# Sequence edits in a minibinder for thymidylate kinase

The target is thymidylate kinase from Anaerobiospirillum.

Target sequence: MAEQAACSGQVLAAQNAGATPRRGLFIVLEGGEGAGKSTQLQTVKSCMQELGFTVECTREPGGTKLAEQIRSILLTKDPDEALCSTSELLLMYAARAQLVRSKIRPLMEQGVVVISDRFDLSTIAYQGYGRGFDLQEIKALRELAIGDFKPDLTLLFDVDVDTGMQRVLQRSSKDRIEEESRQFFTRVRQGYLDYAQQHPDEVCMLDGSGSVEQVAEKVRQVLQEHFGHLQVQA

Starting binder, an 84-residue miniprotein: MSRYERYSYDGGVDPRFVDELYNLLDDDERKEFDEELEELSDEQFDLFMHMLDIALERLKREGGGSKEELLEANERIFRRIAGR

Predicted starting complex, target first:
Amino acid sequence: MAEQAACSGQVLAAQNAGATPRRGLFIVLEGGEGAGKSTQLQTVKSCMQELGFTVECTREPGGTKLAEQIRSILLTKDPDEALCSTSELLLMYAARAQLVRSKIRPLMEQGVVVISDRFDLSTIAYQGYGRGFDLQEIKALRELAIGDFKPDLTLLFDVDVDTGMQRVLQRSSKDRIEEESRQFFTRVRQGYLDYAQQHPDEVCMLDGSGSVEQVAEKVRQVLQEHFGHLQVQA
Amino acid sequence: MSRYERYSYDGGVDPRFVDELYNLLDDDERKEFDEELEELSDEQFDLFMHMLDIALERLKREGGGSKEELLEANERIFRRIAGR
Repeated sequence: MAEQAACSGQVLAAQNAGATPRRGLFIVLEGGEGAGKSTQLQTVKSCMQELGFTVECTREPGGTKLAEQIRSILLTKDPDEALCSTSELLLMYAARAQLVRSKIRPLMEQGVVVISDRFDLSTIAYQGYGRGFDLQEIKALRELAIGDFKPDLTLLFDVDVDTGMQRVLQRSSKDRIEEESRQFFTRVRQGYLDYAQQHPDEVCMLDGSGSVEQVAEKVRQVLQEHFGHLQVQA
Repeated sequence: MSRYERYSYDGGVDPRFVDELYNLLDDDERKEFDEELEELSDEQFDLFMHMLDIALERLKREGGGSKEELLEANERIFRRIAGR
């Protein structure tokens, strides 16, 4: 049978720690293709749970009742009326505004750690740098939609573009499609690197090369360094 | 929701030309497309969607883009990523 004293001790420690409420955190995972980002979501979740946090993962667009309706519009392709780039960007930011105001901020006020697999930086990197959307328009929409709200930490998984592509390709042909893909992903990576350089307090760059377990160990180390002091002491 | 639909949502690359291909597929072809995508690792899937969209955009710019040409591009990109 499970140890009732261990369960009681954990509950008691949480009750005792409640005298000084611990605010929640918003942690985002970012990175280009082949950088190892997606395999690390569980690592981040587990690490923050081990520090004593309740953890919620979220997605975009979506995550609230109204944001899911906006997601439905973005997903529904009408062959007779294409969604134009401007409308798509506006809808993405409307959904982001709903998610931040109605879910992320309230959860953080309750002491919950919210983890998002991609967030606003992905829009800058992919739509902005990659696809050539106007960065000034993206900045204006960001300011309108979420103001000065930003993650407490963004984990940016980085690997050079050739390594990332080689990691997932079974065979390279070095044709024009592969060269255009390399150029696209190079622009995306530059968007991530520029943002990281401008926001060193928000973004922690992680070398995405190596095995999943090697990267996971670095992720644990970074999270312990940034947030280990928040662990509740018995 | 399929991996294809989830990709379109998650704040990554807008796969407009992959969307155009998907809309041309009949139900059986969509089922096969969705099933093949489920076989990919997460990183293979992300790269596939980006490379395919770029390839399809290129075909359209060059005056191509028949369903047959789009499907051929799809198969070539999938083979490079998955190896089969």

All structures and effects on binding below are computed predictions, not measurements.

(1) The first template is the starting binder. Changing tyrosine 9 to lysine, glutamine 44 to leucine, arginine 58 to phenylalanine and arginine 76 to histidine gives a predicted verdict of impaired binding. The mutant has no reliable placement. In the template, Tyr9 rests on target Pro61, Leu74 and Leu75, and Arg58 forms a salt bridge with target Glu180, so either replacement could be costly.

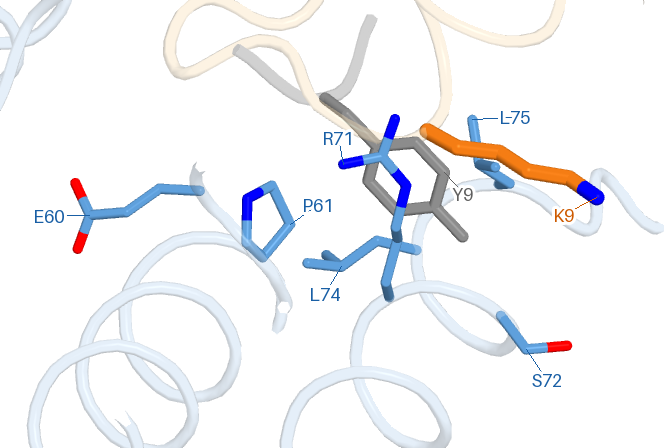
Tyrosine 9 to lysine, overlaid on the template's pose near target Pro61, Leu74 and Leu75, with the old side chain gray, the new orange and target residues blue. These views use one predicted model apiece and draw its polar contacts as dashes; the discussion ignores those that don't recur across predictions.

(2) Next to the template, the methionine 1 to glutamine mutant is predicted to bind about equally well. The terminal residue loses its packing on target Leu75, while binder Tyr9 gains target Met92. Met1 appears dispensable.

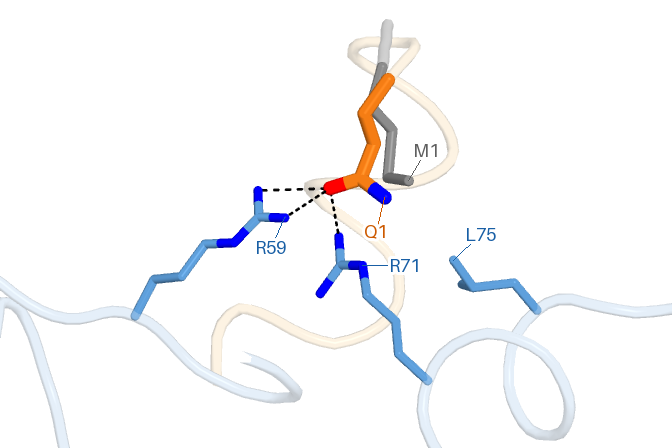
Methionine 1 to glutamine, with target Arg59, Arg71 and Leu75.

(3) With aspartate 10 to glutamate, glycine 11 to tyrosine, glutamate 43 to arginine and alanine 55 to valine, modelled binding is weaker than the template's. No dependable pose emerges. Of the original residues, only Ala55 packs against the target, at Ile177, and the others graze it. All four replacements are larger, so crowding is possible.

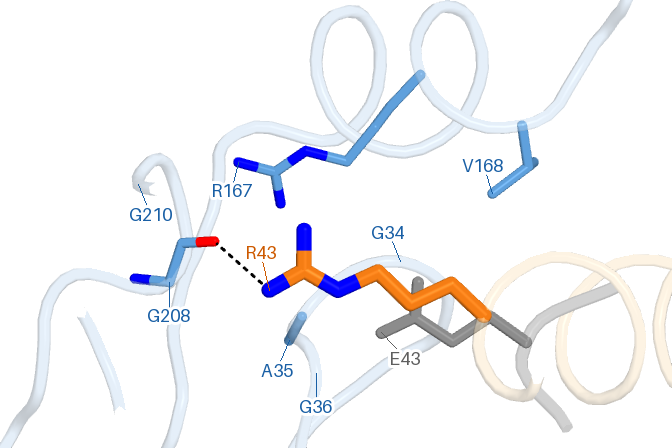
Glutamate 43 to arginine, with target Gly34, Gly36 and Val168.

(4) Combining methionine 1 to glutamine, glutamate 43 to serine and methionine 51 to proline seems to hurt predicted binding. The pose becomes uncertain. Gln1 is tolerated alone, and Glu43 has only marginal contacts. Pro51 is the likeliest cause, since it removes a side chain packed on target Leu169 and Ser181 and may distort binder helix 3.

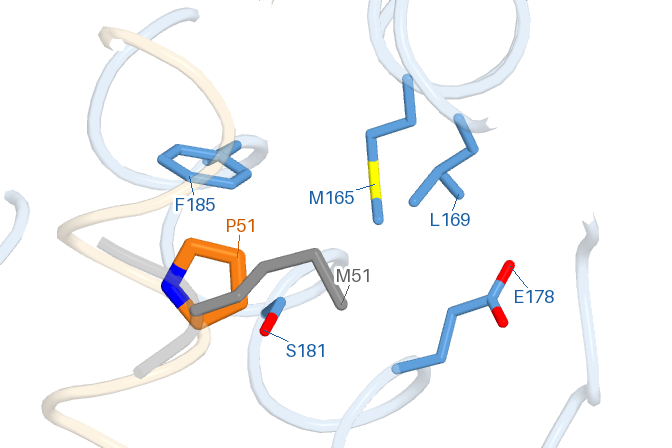
Methionine 51 to proline, overlaid on the template's pose near target Leu169 and Ser181.

(5) For serine 2 to lysine, arginine 79 to aspartate and arginine 80 to methionine, the computed verdict is greatly improved binding. Position 2 stays out of contact, but Asp79 gains a salt bridge with target Arg171. Met80 trades the arginine's bridge to target Asp175 for nonpolar packing on Ile177, keeps the backbone hydrogen bond to Gln170 and adds one to Arg171. Both helix 4 edits plausibly contribute, though neither is tested alone. This mutant becomes the template.

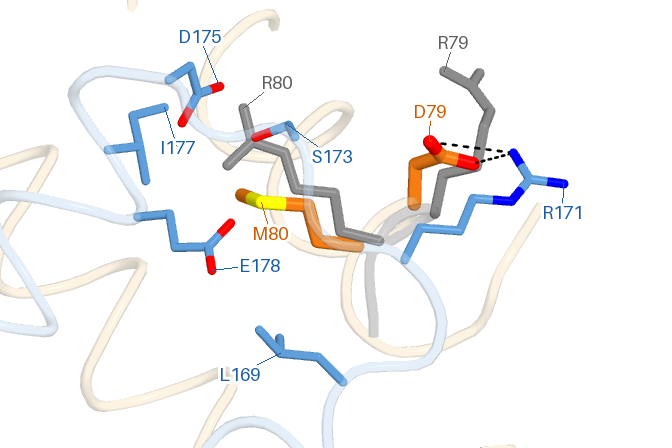
Arginine 80 to methionine and arginine 79 to aspartate, with target Arg171, Asp175 and Ile177.

(6) Beside the new template, the mutant with arginine 58 to histidine, methionine 80 to threonine and arginine 84 to glutamine is expected to bind far worse. It cannot be placed reliably. Shorter side chains probably forfeit the Arg58 bridge to target Glu180 and the Met80 packing on target Ile177. Arg84 only brushes the target.

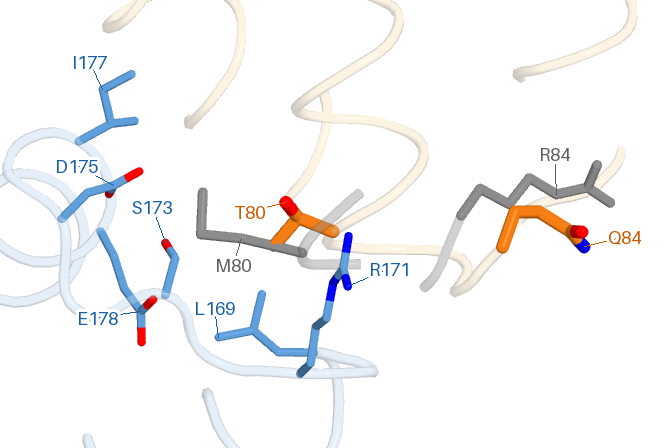
Methionine 80 to threonine and arginine 84 to glutamine, with target Arg171 and Ile177.

(7) Glutamate 57 to tyrosine, arginine 76 to leucine and alanine 82 to glutamine together give weaker predicted binding than the template. Position 57 loses a faint contact with target Arg131, and position 82 still skims Gln170. Position 76 shifts from target Ile177 to Asp175, a poor partner for leucine. New contacts elsewhere, including binder Pro15 on target Leu75, do not compensate.

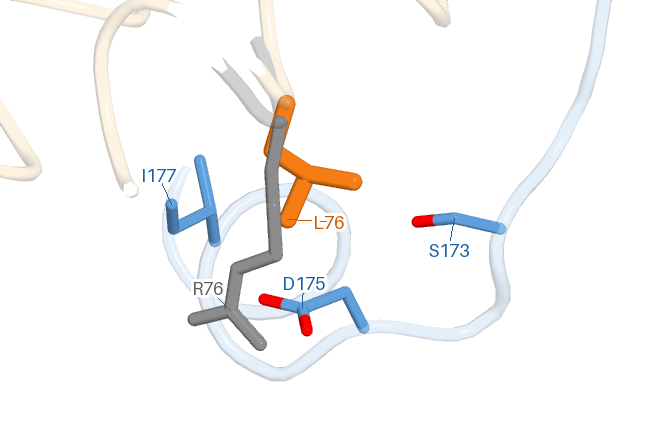
Arginine 76 to leucine, with target Ser173, Asp175 and Ile177.

(8) The aspartate 14 to asparagine edit seems to help modelled binding. Asp14 lies near target Glu88, another negative charge, whereas the neutral, similarly sized Asn14 packs against it. Relief of repulsion is the likely explanation, and this mutant becomes the template.

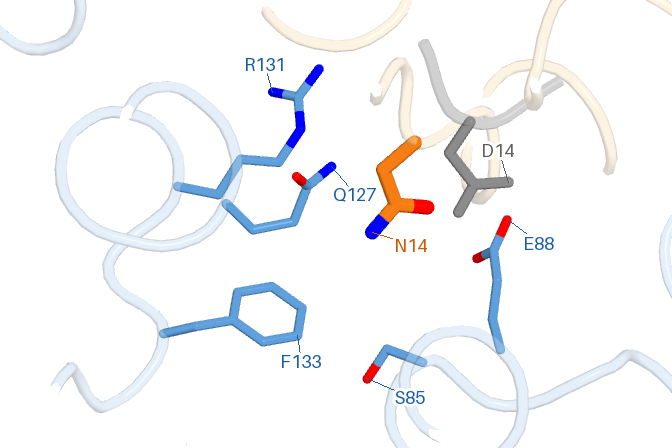
Aspartate 14 to asparagine, with target Ser85, Glu88 and Arg131.

(9) For tyrosine 4 to aspartate, tyrosine 9 to lysine and arginine 84 to valine, the prediction is an impaired binder. Position 4 leaves target Lys77 for Leu75 and a salt bridge with Arg71. Position 9 exchanges packing on target Pro61 and Leu74 for a backbone hydrogen bond to Arg118, while position 84 remains peripheral. Binder Gly12 also loses its hydrogen bond to target Gln127. The new polar contacts may not repay the lost aromatic packing.

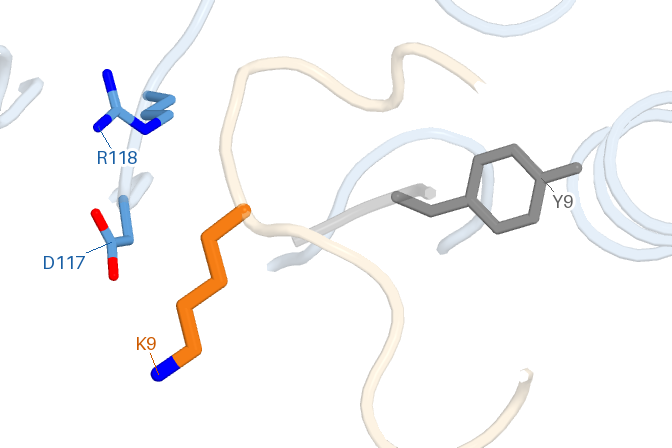
Tyrosine 9 to lysine, with the old binder overlaid on the new pose near target Asp117 and Arg118.

(10) Relative to the template, the mutant with aspartate 10 to tyrosine, proline 15 to phenylalanine, phenylalanine 33 to leucine and methionine 80 to arginine is predicted to bind worse. Tyr10 packs on target Pro61 and Met92 but gives up a salt bridge with Arg71. Phe15 reaches target Leu75, and position 33 makes no lasting contact. Arg80 regains target Asp175, but both it and binder Ala55 lose target Ile177, which suggests that covering this nonpolar residue matters.

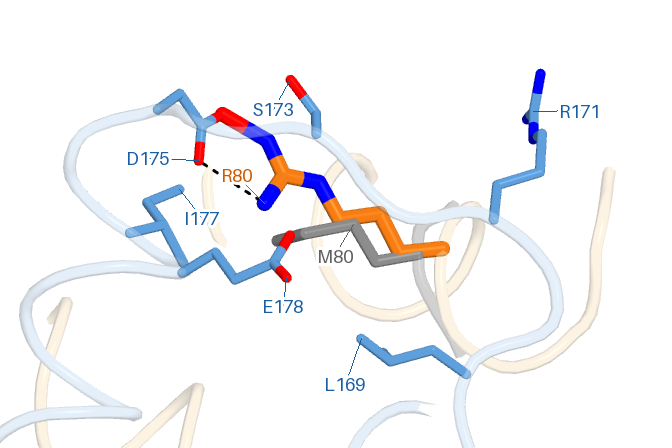
Methionine 80 to arginine, with target Ser173, Asp175 and Ile177.

(11) With glutamate 5 to serine, arginine 6 to glutamine and glutamate 62 to lysine, computed binding is weaker than the template's. Positions 5 and 6 lose only glancing contacts with target Leu75. The charge reversal at 62 removes a salt bridge with target Arg176 and is the more probable cause.

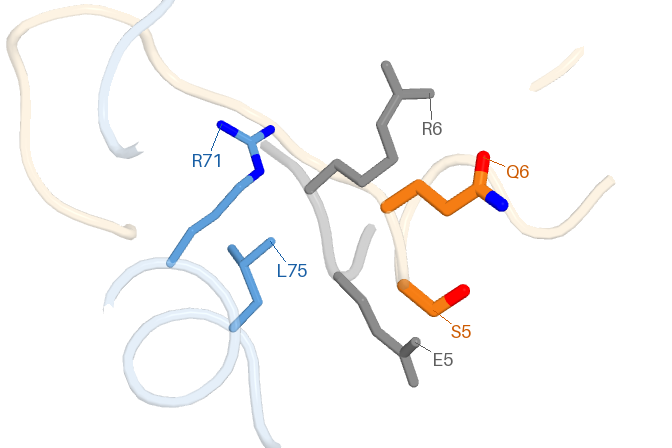
Arginine 6 to glutamine and glutamate 5 to serine, with target Arg71 and Leu75.

(12) The glycine 12 to glutamate edit seems to do little to predicted binding. A backbone hydrogen bond to target Gln127 gives way to a salt bridge with Arg118, but the new acid also approaches target Glu33. These effects may cancel.

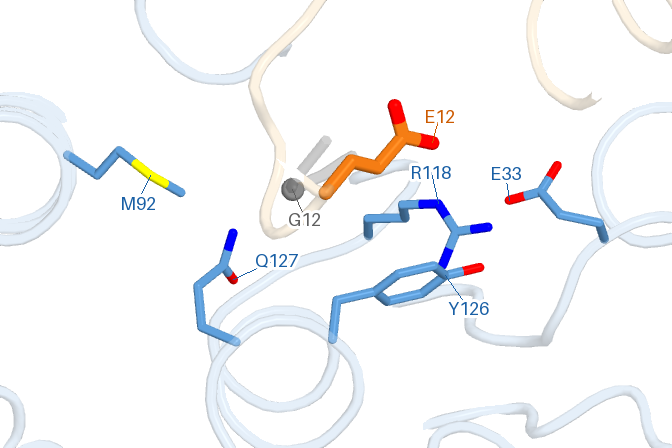
Glycine 12 to glutamate, with target Glu33, Arg118 and Gln127.

(13) For arginine 6 to glutamate, glycine 12 to glutamate, glutamate 36 to asparagine and aspartate 53 to glutamate, the modelled verdict is improved binding. Glu6 gains a backbone hydrogen bond to target Arg71, and an acid may suit that positive neighbor. However, Glu12 only grazes target Gln127 and Arg131, position 53 loses its bridge to Arg131, and position 36 stays clear of the target. The contacts do not fully explain the gain. All four edits enter the template.

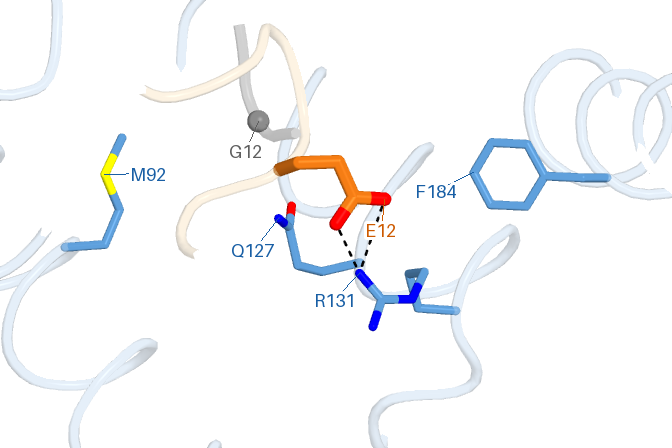
Glycine 12 to glutamate, with target Gln127 and Arg131.

(14) Next to this template, the mutant with asparagine 23 to phenylalanine, histidine 50 to methionine and methionine 51 to valine is expected to bind far worse. Position 23 loses target Pro79, position 50 trades Glu33 for Phe184, and the shorter Val51 trades Leu169 for Phe185. Binder Met80 also slips off target Ile177, and Glu6 loses its bond to target Arg71. Altering helix 3 may thus unsettle distant contacts.

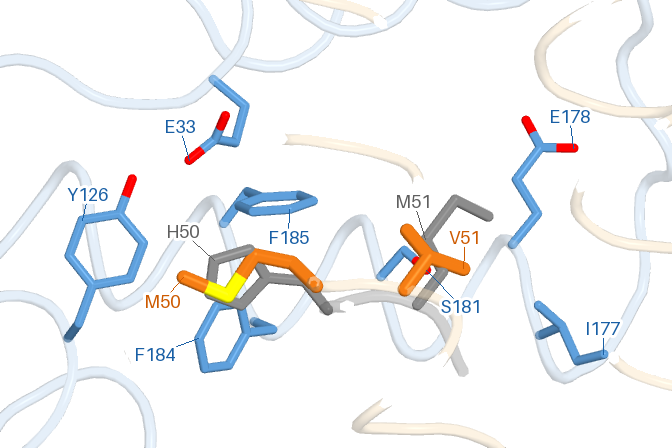
Histidine 50 to methionine and methionine 51 to valine, with target Glu33, Tyr126, Ser181 and Phe185.

(15) The glutamate 75 to leucine mutant and the template are predicted to bind about the same. Neither side chain at this helix 4 position holds a contact with the target.

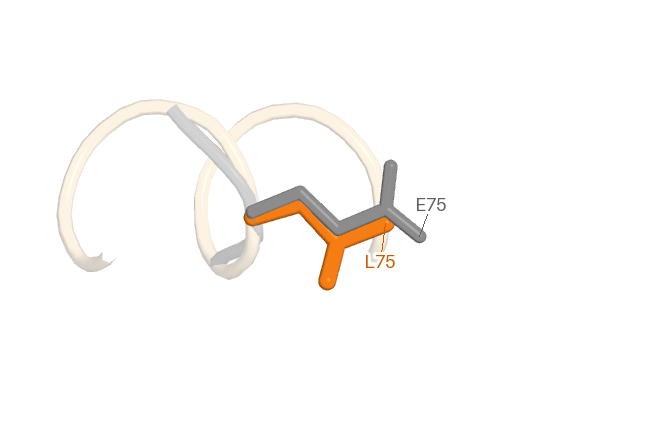
Glutamate 75 to leucine, with no target residue near enough to draw.

(16) The glutamate 57 to leucine edit seems to hurt computed binding. Neither residue steadily touches the target, so contacts do not explain this. Glu57 bridges to target Arg131 in some other designs, and its charge may help from a distance, consistent with mutant 7.

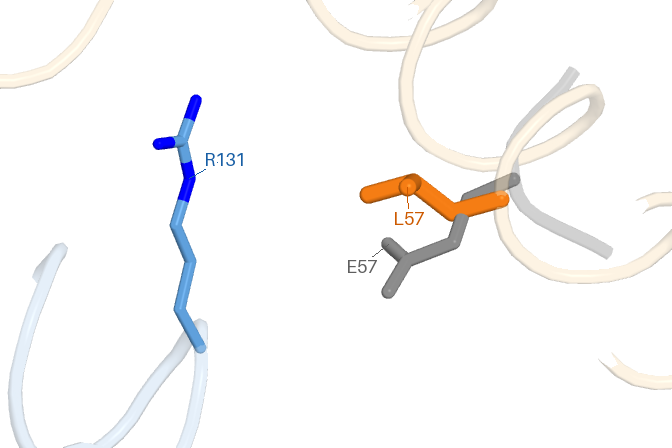
Glutamate 57 to leucine, with target Arg131.

(17) For aspartate 10 to tyrosine, valine 13 to phenylalanine, asparagine 14 to phenylalanine and histidine 50 to phenylalanine, the predicted verdict is impaired binding. The three loop aromatics merely brush the target, and position 14 loses its packing on Glu88. Phe50 keeps the histidine's partners and adds target Phe184, but offers Glu33 no polar group. Binder Glu6 again loses its bond to target Arg71. No single cause is isolated.

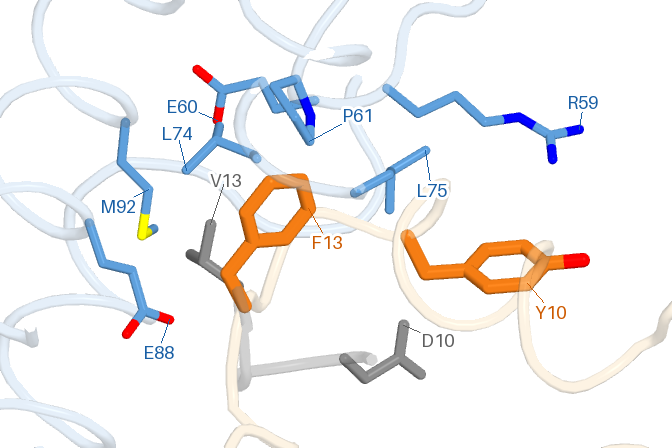
Aspartate 10 to tyrosine and valine 13 to phenylalanine, with the old binder overlaid on the new pose near target Arg59, Glu60 and Glu88.

Mutant 13, which also carries the edits of mutants 5 and 8, is the best design overall. It has a confidently modelled interface and is predicted to bind far better than the starting binder.

Final sequence: MKRYEEYSYDGEVNPRFVDELYNLLDDDERKEFDENLEELSDEQFDLFMHMLEIALERLKREGGGSKEELLEANERIFDMIAGR

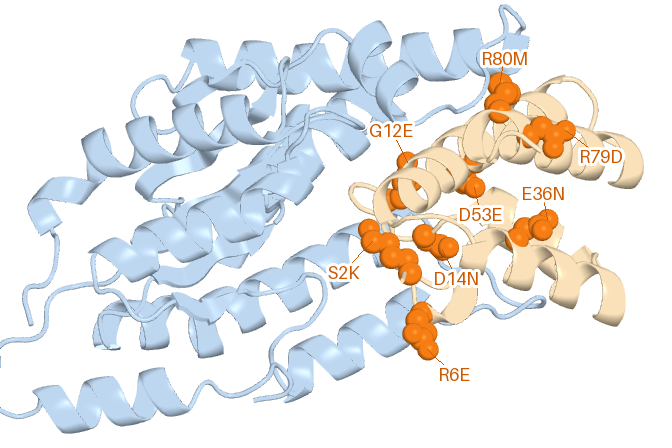
The final complex, with the target pale blue, the binder pale orange and side chains that differ from the start as orange spheres.

The predictions favor a largely nonpolar face on binder helix 3, with Leu47, Met51 and Ile54 covering target Val168, Leu169, Ser181, Phe184 and Phe185. Binder His50 supplies a polar ring between target Glu33 and Tyr126. Target Ile177 is best covered by nonpolar side chains, here Ala55, Ile77 and Met80, with the backbone of Met80 bonded to target Gln170 and Arg171.

Around this core, the favored design pairs opposite charges: binder Asp19, Arg58, Glu62 and Arg76 meet target Lys77, Glu180, Arg176 and Asp175, respectively. Single edits support neutral asparagine over aspartate at binder position 14 and glutamate over leucine at 57, while positions 1 and 75 tolerate the changes tried. On the less certain evidence of combined edits, the predictions argue against replacing binder Tyr9, His50, Met51, Arg58 or Met80, reversing the charge at 62, or loading the N-terminal loop with extra aromatics.